# Substitutions in a nanobody against a Flavobacterium DUF2007 protein

The target was a DUF2007 domain-containing protein from Flavobacterium.

Target sequence: MSLVIVFSGNEISALAIKAELEINGILVILKNEIQATAMAGFWSPYSGVDVLVNKKDVMQAKLLVEKIINF

Starting nanobody, numbered sequentially along the chain: EVQLVESGGGLVQAGGSLRLSCVASGIISLKYGAAWYRQPPGNERDWVATIVAERTYYADSVKGRFTVSRDNAKNTLYLQMNSLEPEDTATYYCWDAIHDIWGQGTLVTVSS

A model of the two together, with the target as the first chain:
């Protein structure tokens, strides 16, 4: 099982993207690469939450992320 | 271009209610994730409430009194504020988390 990052950003953005991917049947893992800092600033605009999907879903996930961000 | 416009602020007596609105240009701005912040006079901007997908989160100071909601068809975010206290006096801002865009704010003044 290979996990690939398809988005990184603030926690609210990551949660929004996770929700949209899950509605489309994509399994999502959120990973905070700097966890101690993120716990202190949950609703801060601090970037540092990664959105990961299985490699098999990367192409679909990236298209959905582009729709959310660029549309 | 995305613009966020807050409205519904004003002067209200303690114990009263107000409903704030935030209308976004472009349907994609508010449906994915949005929040309310407030800036009391002479103080820093504080988080108030977040709506992400179908979940809502609140600061402890407003929990039970404020309700965040949205109408995706109208691209509008709402903040229902009940049991208002003088400490709720602030400029209230709408925030689009995806694009990191702030509205210009609406002033709420709660008199004792």
């Amino acid at each position: 099982m290979s996990l690939v990052i398809v988005f990184s950003g603030n926690e609210i953005s990551a949660l929004a993207i996770k929700a949209e991917l899950e509605i489309n049947g994509i399994l999502v893992i959120l990973k905070n690469e700097i966890q101690a800092t993120a716990m202190a600033g949950f609703w801060s605009p601090y970037s540092g939450v990664d959105v990961l999907v299985n490699k098999k879903d990367v192409m679909q996930a990236k298209l959905l992320v582009e729709k959310i961000i660029n549309f | 271009e995305v613009q966020l416009v807050e409205s519904g602020g004003g002067l209200v007596q303690a114990g009263g209610s107000l409903r704030l609105s935030c209308v976004a240009s472009g349907i994609i701005s508010l449906k994915y994730g949005a929040a309310w912040y407030r800036q009391p006079p002479g103080n820093e901007r504080d988080w108030v409430a977040t709506i992400v997908a179908e979940r809502t989160y609140y600061a402890d100071s407003v929990k039970g009194r404020f309700t965040v909601s949205r109408d995706n068809a109208k691209n509008t975010l709402y903040l229902q504020m009940n049991s208002l206290e003088p400490e709720d006096t602030a400029t209230y801002y709408c925030w689009d988390a995806i694009h990191d865009i702030w509205g210009q704010g609406t002033l709420v003044t709660v008199s004792s």

All structures and binding outcomes described here were predicted by computation, not measured.

## Step 1: I98->L

Changing I98 in the binder's CDR3 to leucine left the ranking about level. Isoleucine had rested against target S13, I68 and I69. Leucine kept S13 and I68, lost I69 and added a backbone hydrogen bond to S13. The site seemed to tolerate a differently branched hydrocarbon of the same size, and the starting design remained the parent.

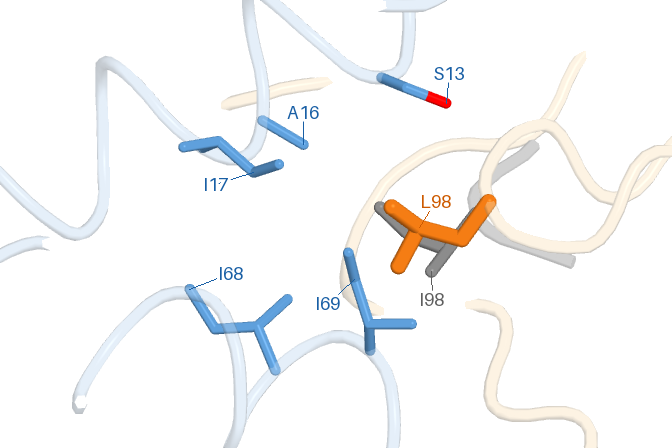
I98->L near target S13, I68 and I69, with the old side chain in gray, the new one in orange and target residues in blue. Only one of the repeated predictions is pictured each time, with dashes for its possible hydrogen bonds; the description keeps to bonds found in a majority of the models.

## Step 2: V52->T

The CDR2 substitution V52->T was computed to be unfavorable and was dropped. Valine had sat against I12, L15 and A16, a nonpolar patch on a target helix, whereas the threonine variant could not be placed reliably. The two side chains are similar in shape, so the likely cost was bringing a hydroxyl onto a greasy surface.

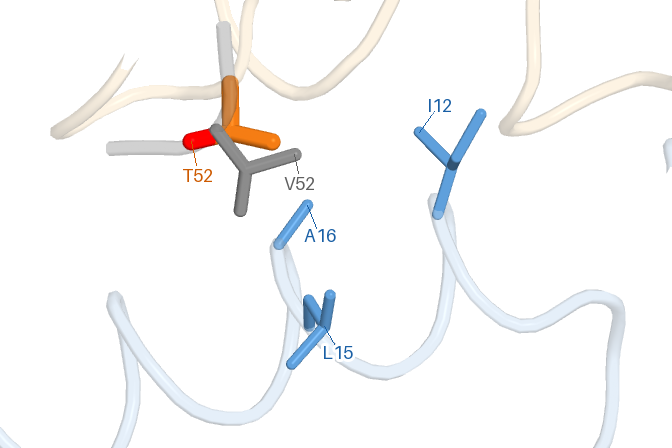
V52->T beside target I12, L15 and A16.

## Step 3: I98->T

With I98->T, the design ranked about the same as the parent, which was retained. Like leucine, threonine gave up target I69, stayed against S13 and I68, and formed a backbone hydrogen bond to S13. Binder H99 meanwhile settled against target I69, perhaps compensating for its smaller, more polar neighbor.

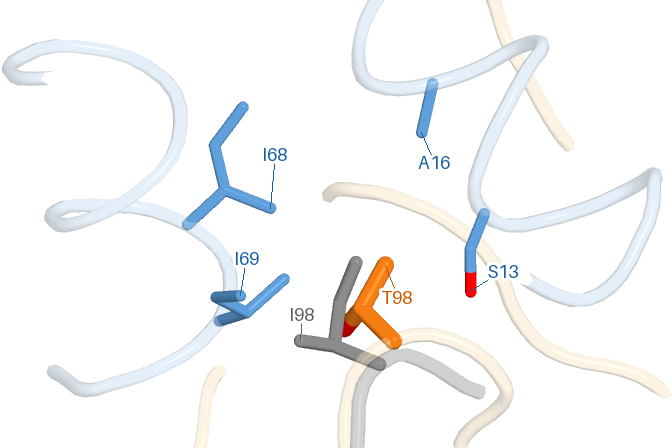
I98->T with target S13, A16, I68 and I69.

## Step 4: V52->L

Leucine in place of binder V52 ranked lower, so valine stayed. The longer side chain still met target L15 and A16 but lost I12. Together with the threonine result, this suggested that the patch needed both the nonpolar character of valine and its compact, branched shape.

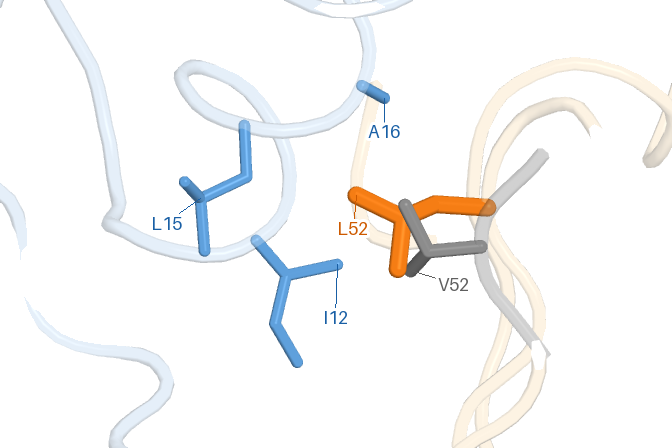
V52->L beside target I12, L15 and A16.

## Step 5: I98->H

I98->H was computed to be unfavorable and was not kept. Histidine preserved the packing against target I68 and I69 and hydrogen-bonded to their backbones, but lost S13. Binder H99 also moved its hydrogen bond from the backbone of target I69 to that of F71. The new polar bonds apparently did not repay the cost of accommodating a flat ring.

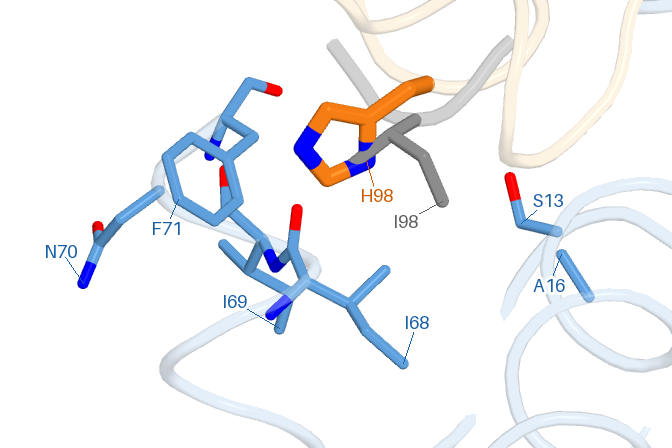
I98->H with target S13, I68, I69 and F71.

## Step 6: H99->L

Replacing H99 in CDR3 with leucine was computed to be roughly neutral, and the parent stood. Histidine had hydrogen-bonded to the backbone of target I69. Leucine, whose side chain cannot form such a bond, only grazed target F71. That bond therefore seemed dispensable in this parent.

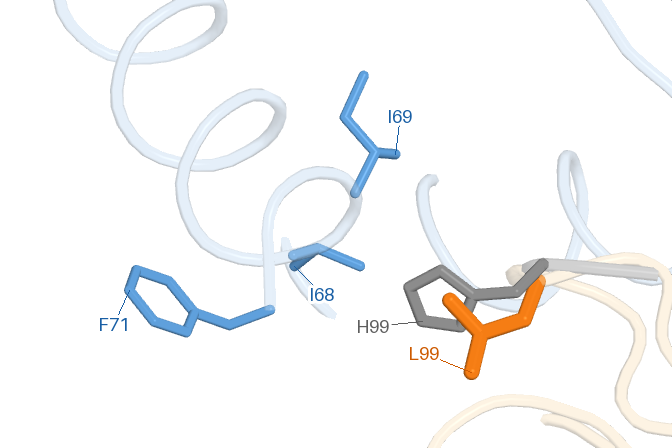
H99->L near target I68, I69 and F71.

## Step 7: A97->Q

The CDR3 substitution A97->Q ranked far lower and was discarded. Alanine had lain against target I12 while making backbone hydrogen bonds to N10 and S13. No dependable binding arrangement emerged for glutamine. Backbone bonds require a close approach, which probably left no room for a long side chain.

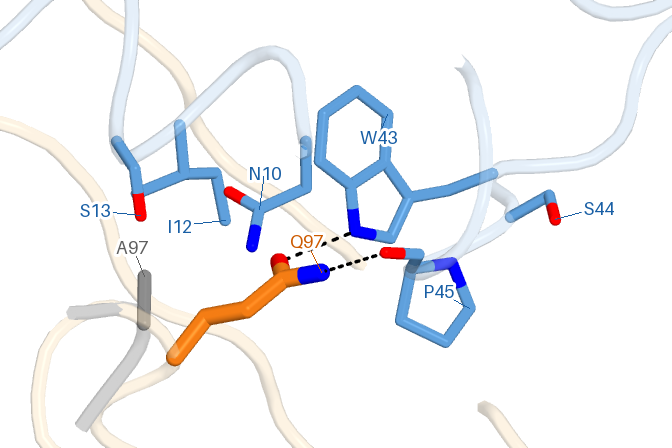
A97->Q among target N10, I12, S13, W43 and P45.

## Step 8: A34->V

A34->V in CDR1 was computed to be favorable, and this design became the parent. Both alanine and valine made only marginal contact with target I12. The difference appeared at binder I98, which gained a backbone hydrogen bond to target S13 and packing against I17. Valine may have filled space within the nanobody and so helped to position CDR3.

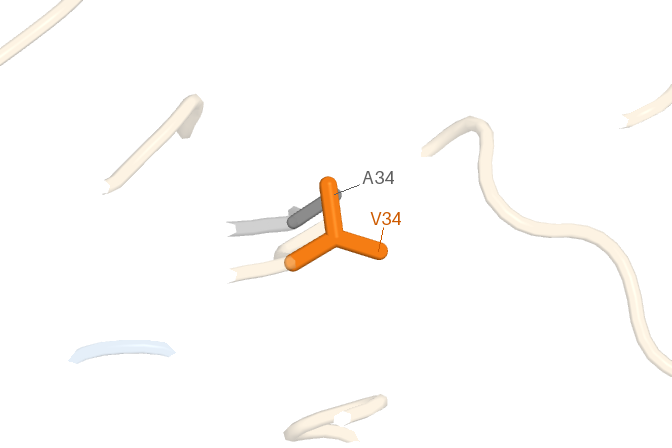
A34->V, with no target residue near enough to be drawn.

## Step 9: I98->F

Phenylalanine at binder position 98 ranked lower than the new parent and was set aside. It retained the packing against target S13, I17 and I68 and added F7, A16 and I69, but lost the backbone hydrogen bond to S13. Elsewhere, binder Y32 left target E20, while binder S29 came against target F71. As with histidine, a ring may have disturbed the surrounding fit despite making new contacts.

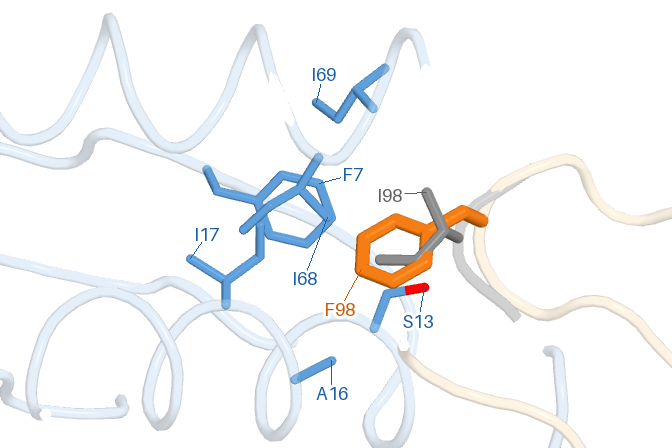
I98->F among target F7, S13, A16, I17, I68 and I69.

## Step 10: I27->Y

The ranking hardly moved with I27->Y in CDR1, so isoleucine stayed. It had only brushed N70 and F71 at the target's C-terminus. Tyrosine leaned against F71, as did binder S29. Aromatic rings often pair well, but these added contacts brought no evident benefit.

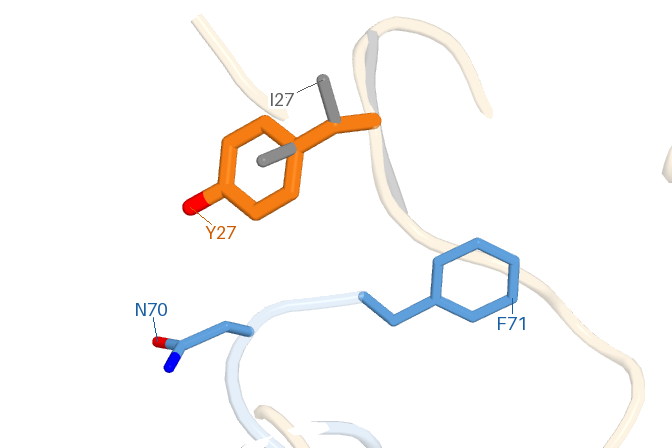
I27->Y next to target N70 and F71.

## Step 11: S29->N

S29->N in CDR1 ranked higher and was carried forward alongside V34. Serine had shared a backbone-to-backbone hydrogen bond with target F71, whereas asparagine packed against that residue. Binder A97 gained packing with target S13, and binder H99 with target I69, although A97 and I98 both lost their backbone hydrogen bonds to S13. Closer packing across the two loops may have outweighed the lost bonds.

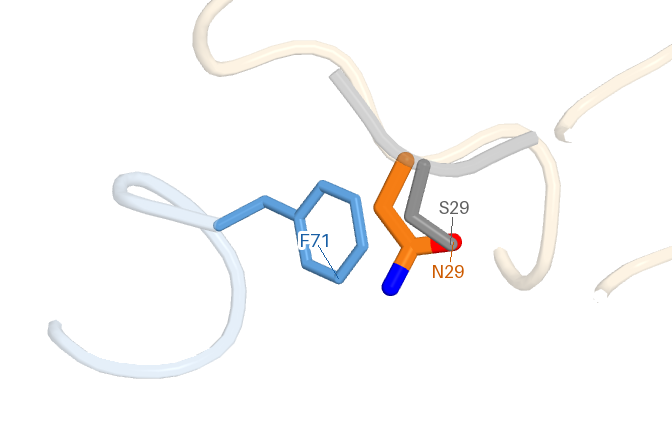
S29->N next to target F71.

## Step 12: A53->R

Arginine in place of A53 in CDR2 was computed to be unfavorable, leaving the parent unchanged. Alanine had scarcely reached target A19, while arginine lay along A19, E20 and I23 and formed a salt bridge with E20. Binder T50 gained contact with target W43, but binder V52 lost target I12 and binder I98 lost target I17. Surface salt bridges compete with water, and this one probably did not offset the disturbed nonpolar packing.

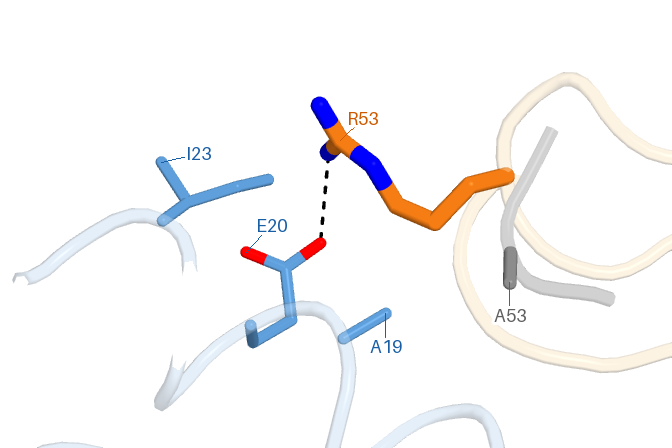
A53->R with target A19, E20 and I23.

## Step 13: G33->L

G33->L in CDR1 ranked far lower and was rejected. Glycine had been in light contact with target I12 and A16, and the leucine variant gave no trustworthy model of the complex. Having no side chain, glycine may have let the target helix come close, or allowed a backbone shape that other residues resist.

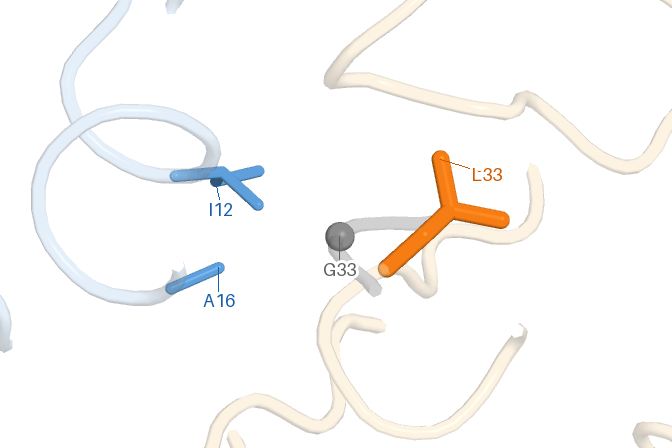
G33->L beside target I12 and A16.

## Step 14: H99->R

The design carrying H99->R ranked lower, so histidine remained. Arginine kept the hydrogen bond to the backbone of target I69 but lost the packing that histidine made there in this parent. Since leucine had been tolerated earlier without either contact, arginine's charge or flexibility may also have mattered.

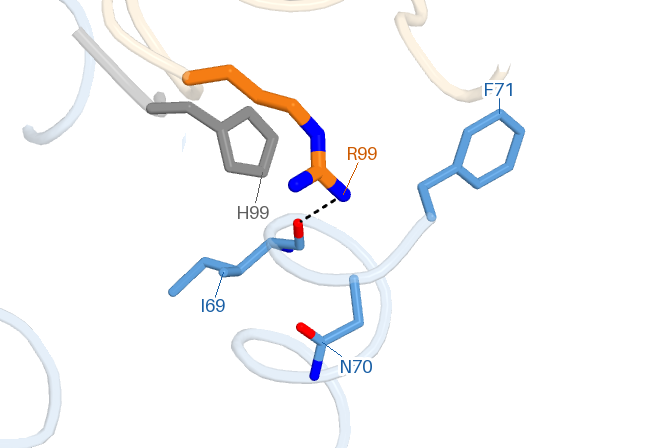
H99->R near target I69, N70 and F71.

## Step 15: A53->V

A53->V was computed to be strongly unfavorable and was dropped. Valine made fuller contact with target A19 than alanine had, but binder I98 again lost target I17. Both larger residues tried here thus seemed to unsettle packing elsewhere. The contacts did not explain why valine's penalty was so large.

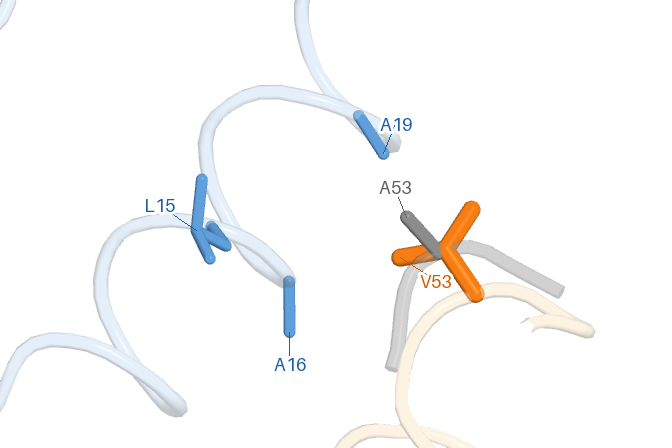
A53->V with target L15, A16 and A19.

## Step 16: V34->L

Enlarging binder V34 to leucine ranked lower, and valine was retained. Valine's faint contact with target I12 disappeared, leaving leucine with no consistent partner on the target. Binder K31 gained a salt bridge with target E20, but binder H99 no longer packed against target I69. Valine had now outranked both alanine and leucine, suggesting a supporting role that depended on size and shape.

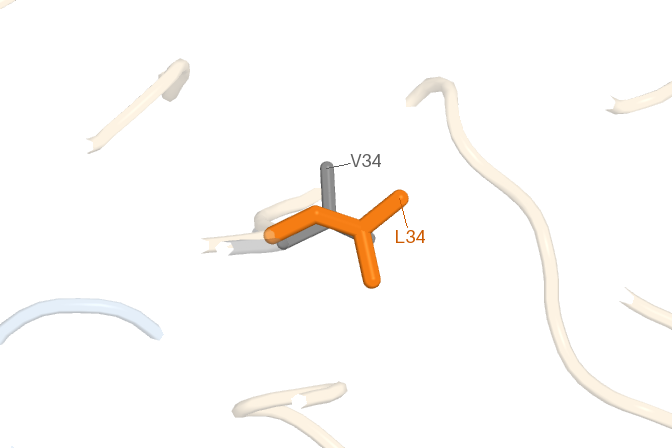
V34->L, with no target residue close enough to show.

## Step 17: Y57->V

Y57->V in CDR2 was computed to be favorable and joined V34 and N29 in the parent. Tyrosine had rested on target W43 in the starting design, but by this step it only skimmed target G41. Valine made no lasting contact with the target, so the contacts did not explain the gain. Removing a bulky, little-used ring may have eased the fit.

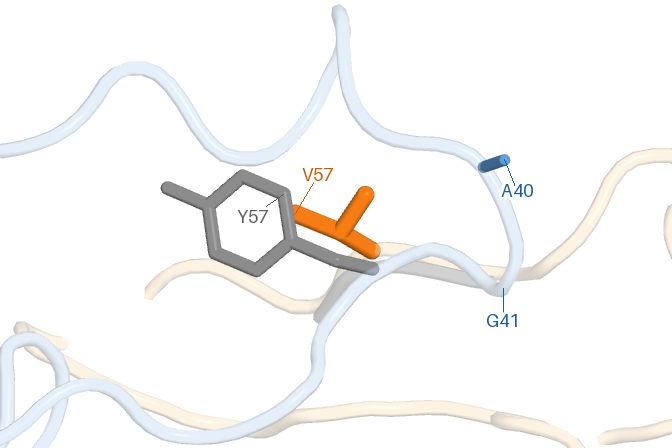
Y57->V near target A40 and G41.

## Step 18: G33->S

Serine in place of binder G33 ranked far lower and was not adopted. It kept glycine's slight contacts with target I12 and A16 and also brushed S13. Farther away, binder W47 lost target W43, and binder W95 lost target P45. Even a small side chain here apparently shifted how the nanobody sat, consistent with the large penalty for leucine.

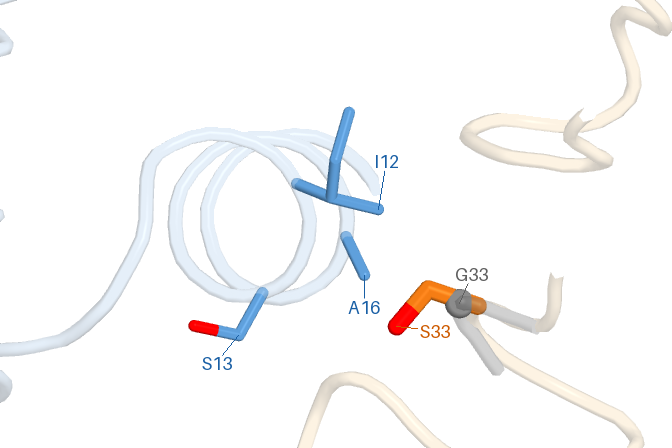
G33->S beside target I12, S13 and A16.

## The final design: A34->V/S29->N/Y57->V

The best design carried A34->V/S29->N/Y57->V. It ranked far higher than the starting nanobody, and its interface was predicted with moderate confidence.

Final sequence: EVQLVESGGGLVQAGGSLRLSCVASGIINLKYGVAWYRQPPGNERDWVATIVAERTVYADSVKGRFTVSRDNAKNTLYLQMNSLEPEDTATYYCWDAIHDIWGQGTLVTVSS

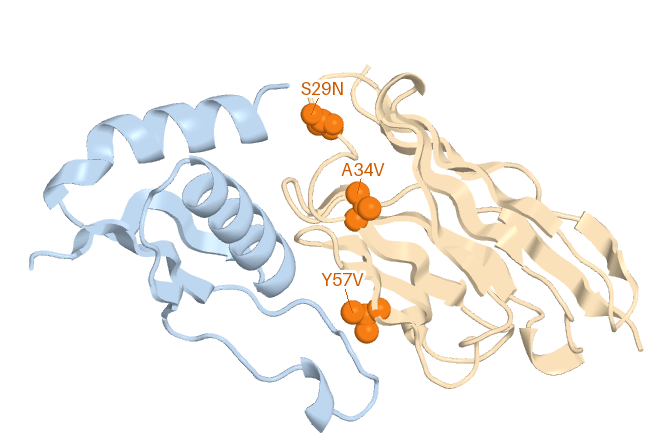
The whole final complex, with the target in pale blue, the binder in pale orange and the side chains from A34->V/S29->N/Y57->V as orange spheres.

## What the predictions favored against this target

The predictions favored a close, largely nonpolar fit to the target helix bearing I12, S13, L15, A16 and I17. Binder T50, V52, W95 and A97 gathered around target I12, and binder I98 spanned target S13, I17, I68 and I69. Aromatic side chains covered a target loop, with binder Y37 and W47 on W43, W47 also on F42, and W95 on P45. Binder Y32, H99, I27 and N29 lined the target's end, from I68 to F71. Binder Y32, Y37, W47, T50 and W95 were never varied, so their importance was inferred from contacts alone.

Where the binder approached the helix, the preferred residues were small: glycine at 33, alanine at 53 and 97, and valine at 52. Position 98 accepted isoleucine, leucine or threonine, while position 27 tolerated tyrosine and position 99 tolerated leucine. The gains in predicted binding came from the margins, with valine at 34 and 57 and asparagine at 29.

The predictions argued against added bulk at binder positions 33, 53 and 97, rings at 98, threonine or leucine at 52, leucine at 34 and arginine at 99. They favored preserving the fit along the target helix over adding a salt bridge, hydrogen bond or larger contact surface at its expense.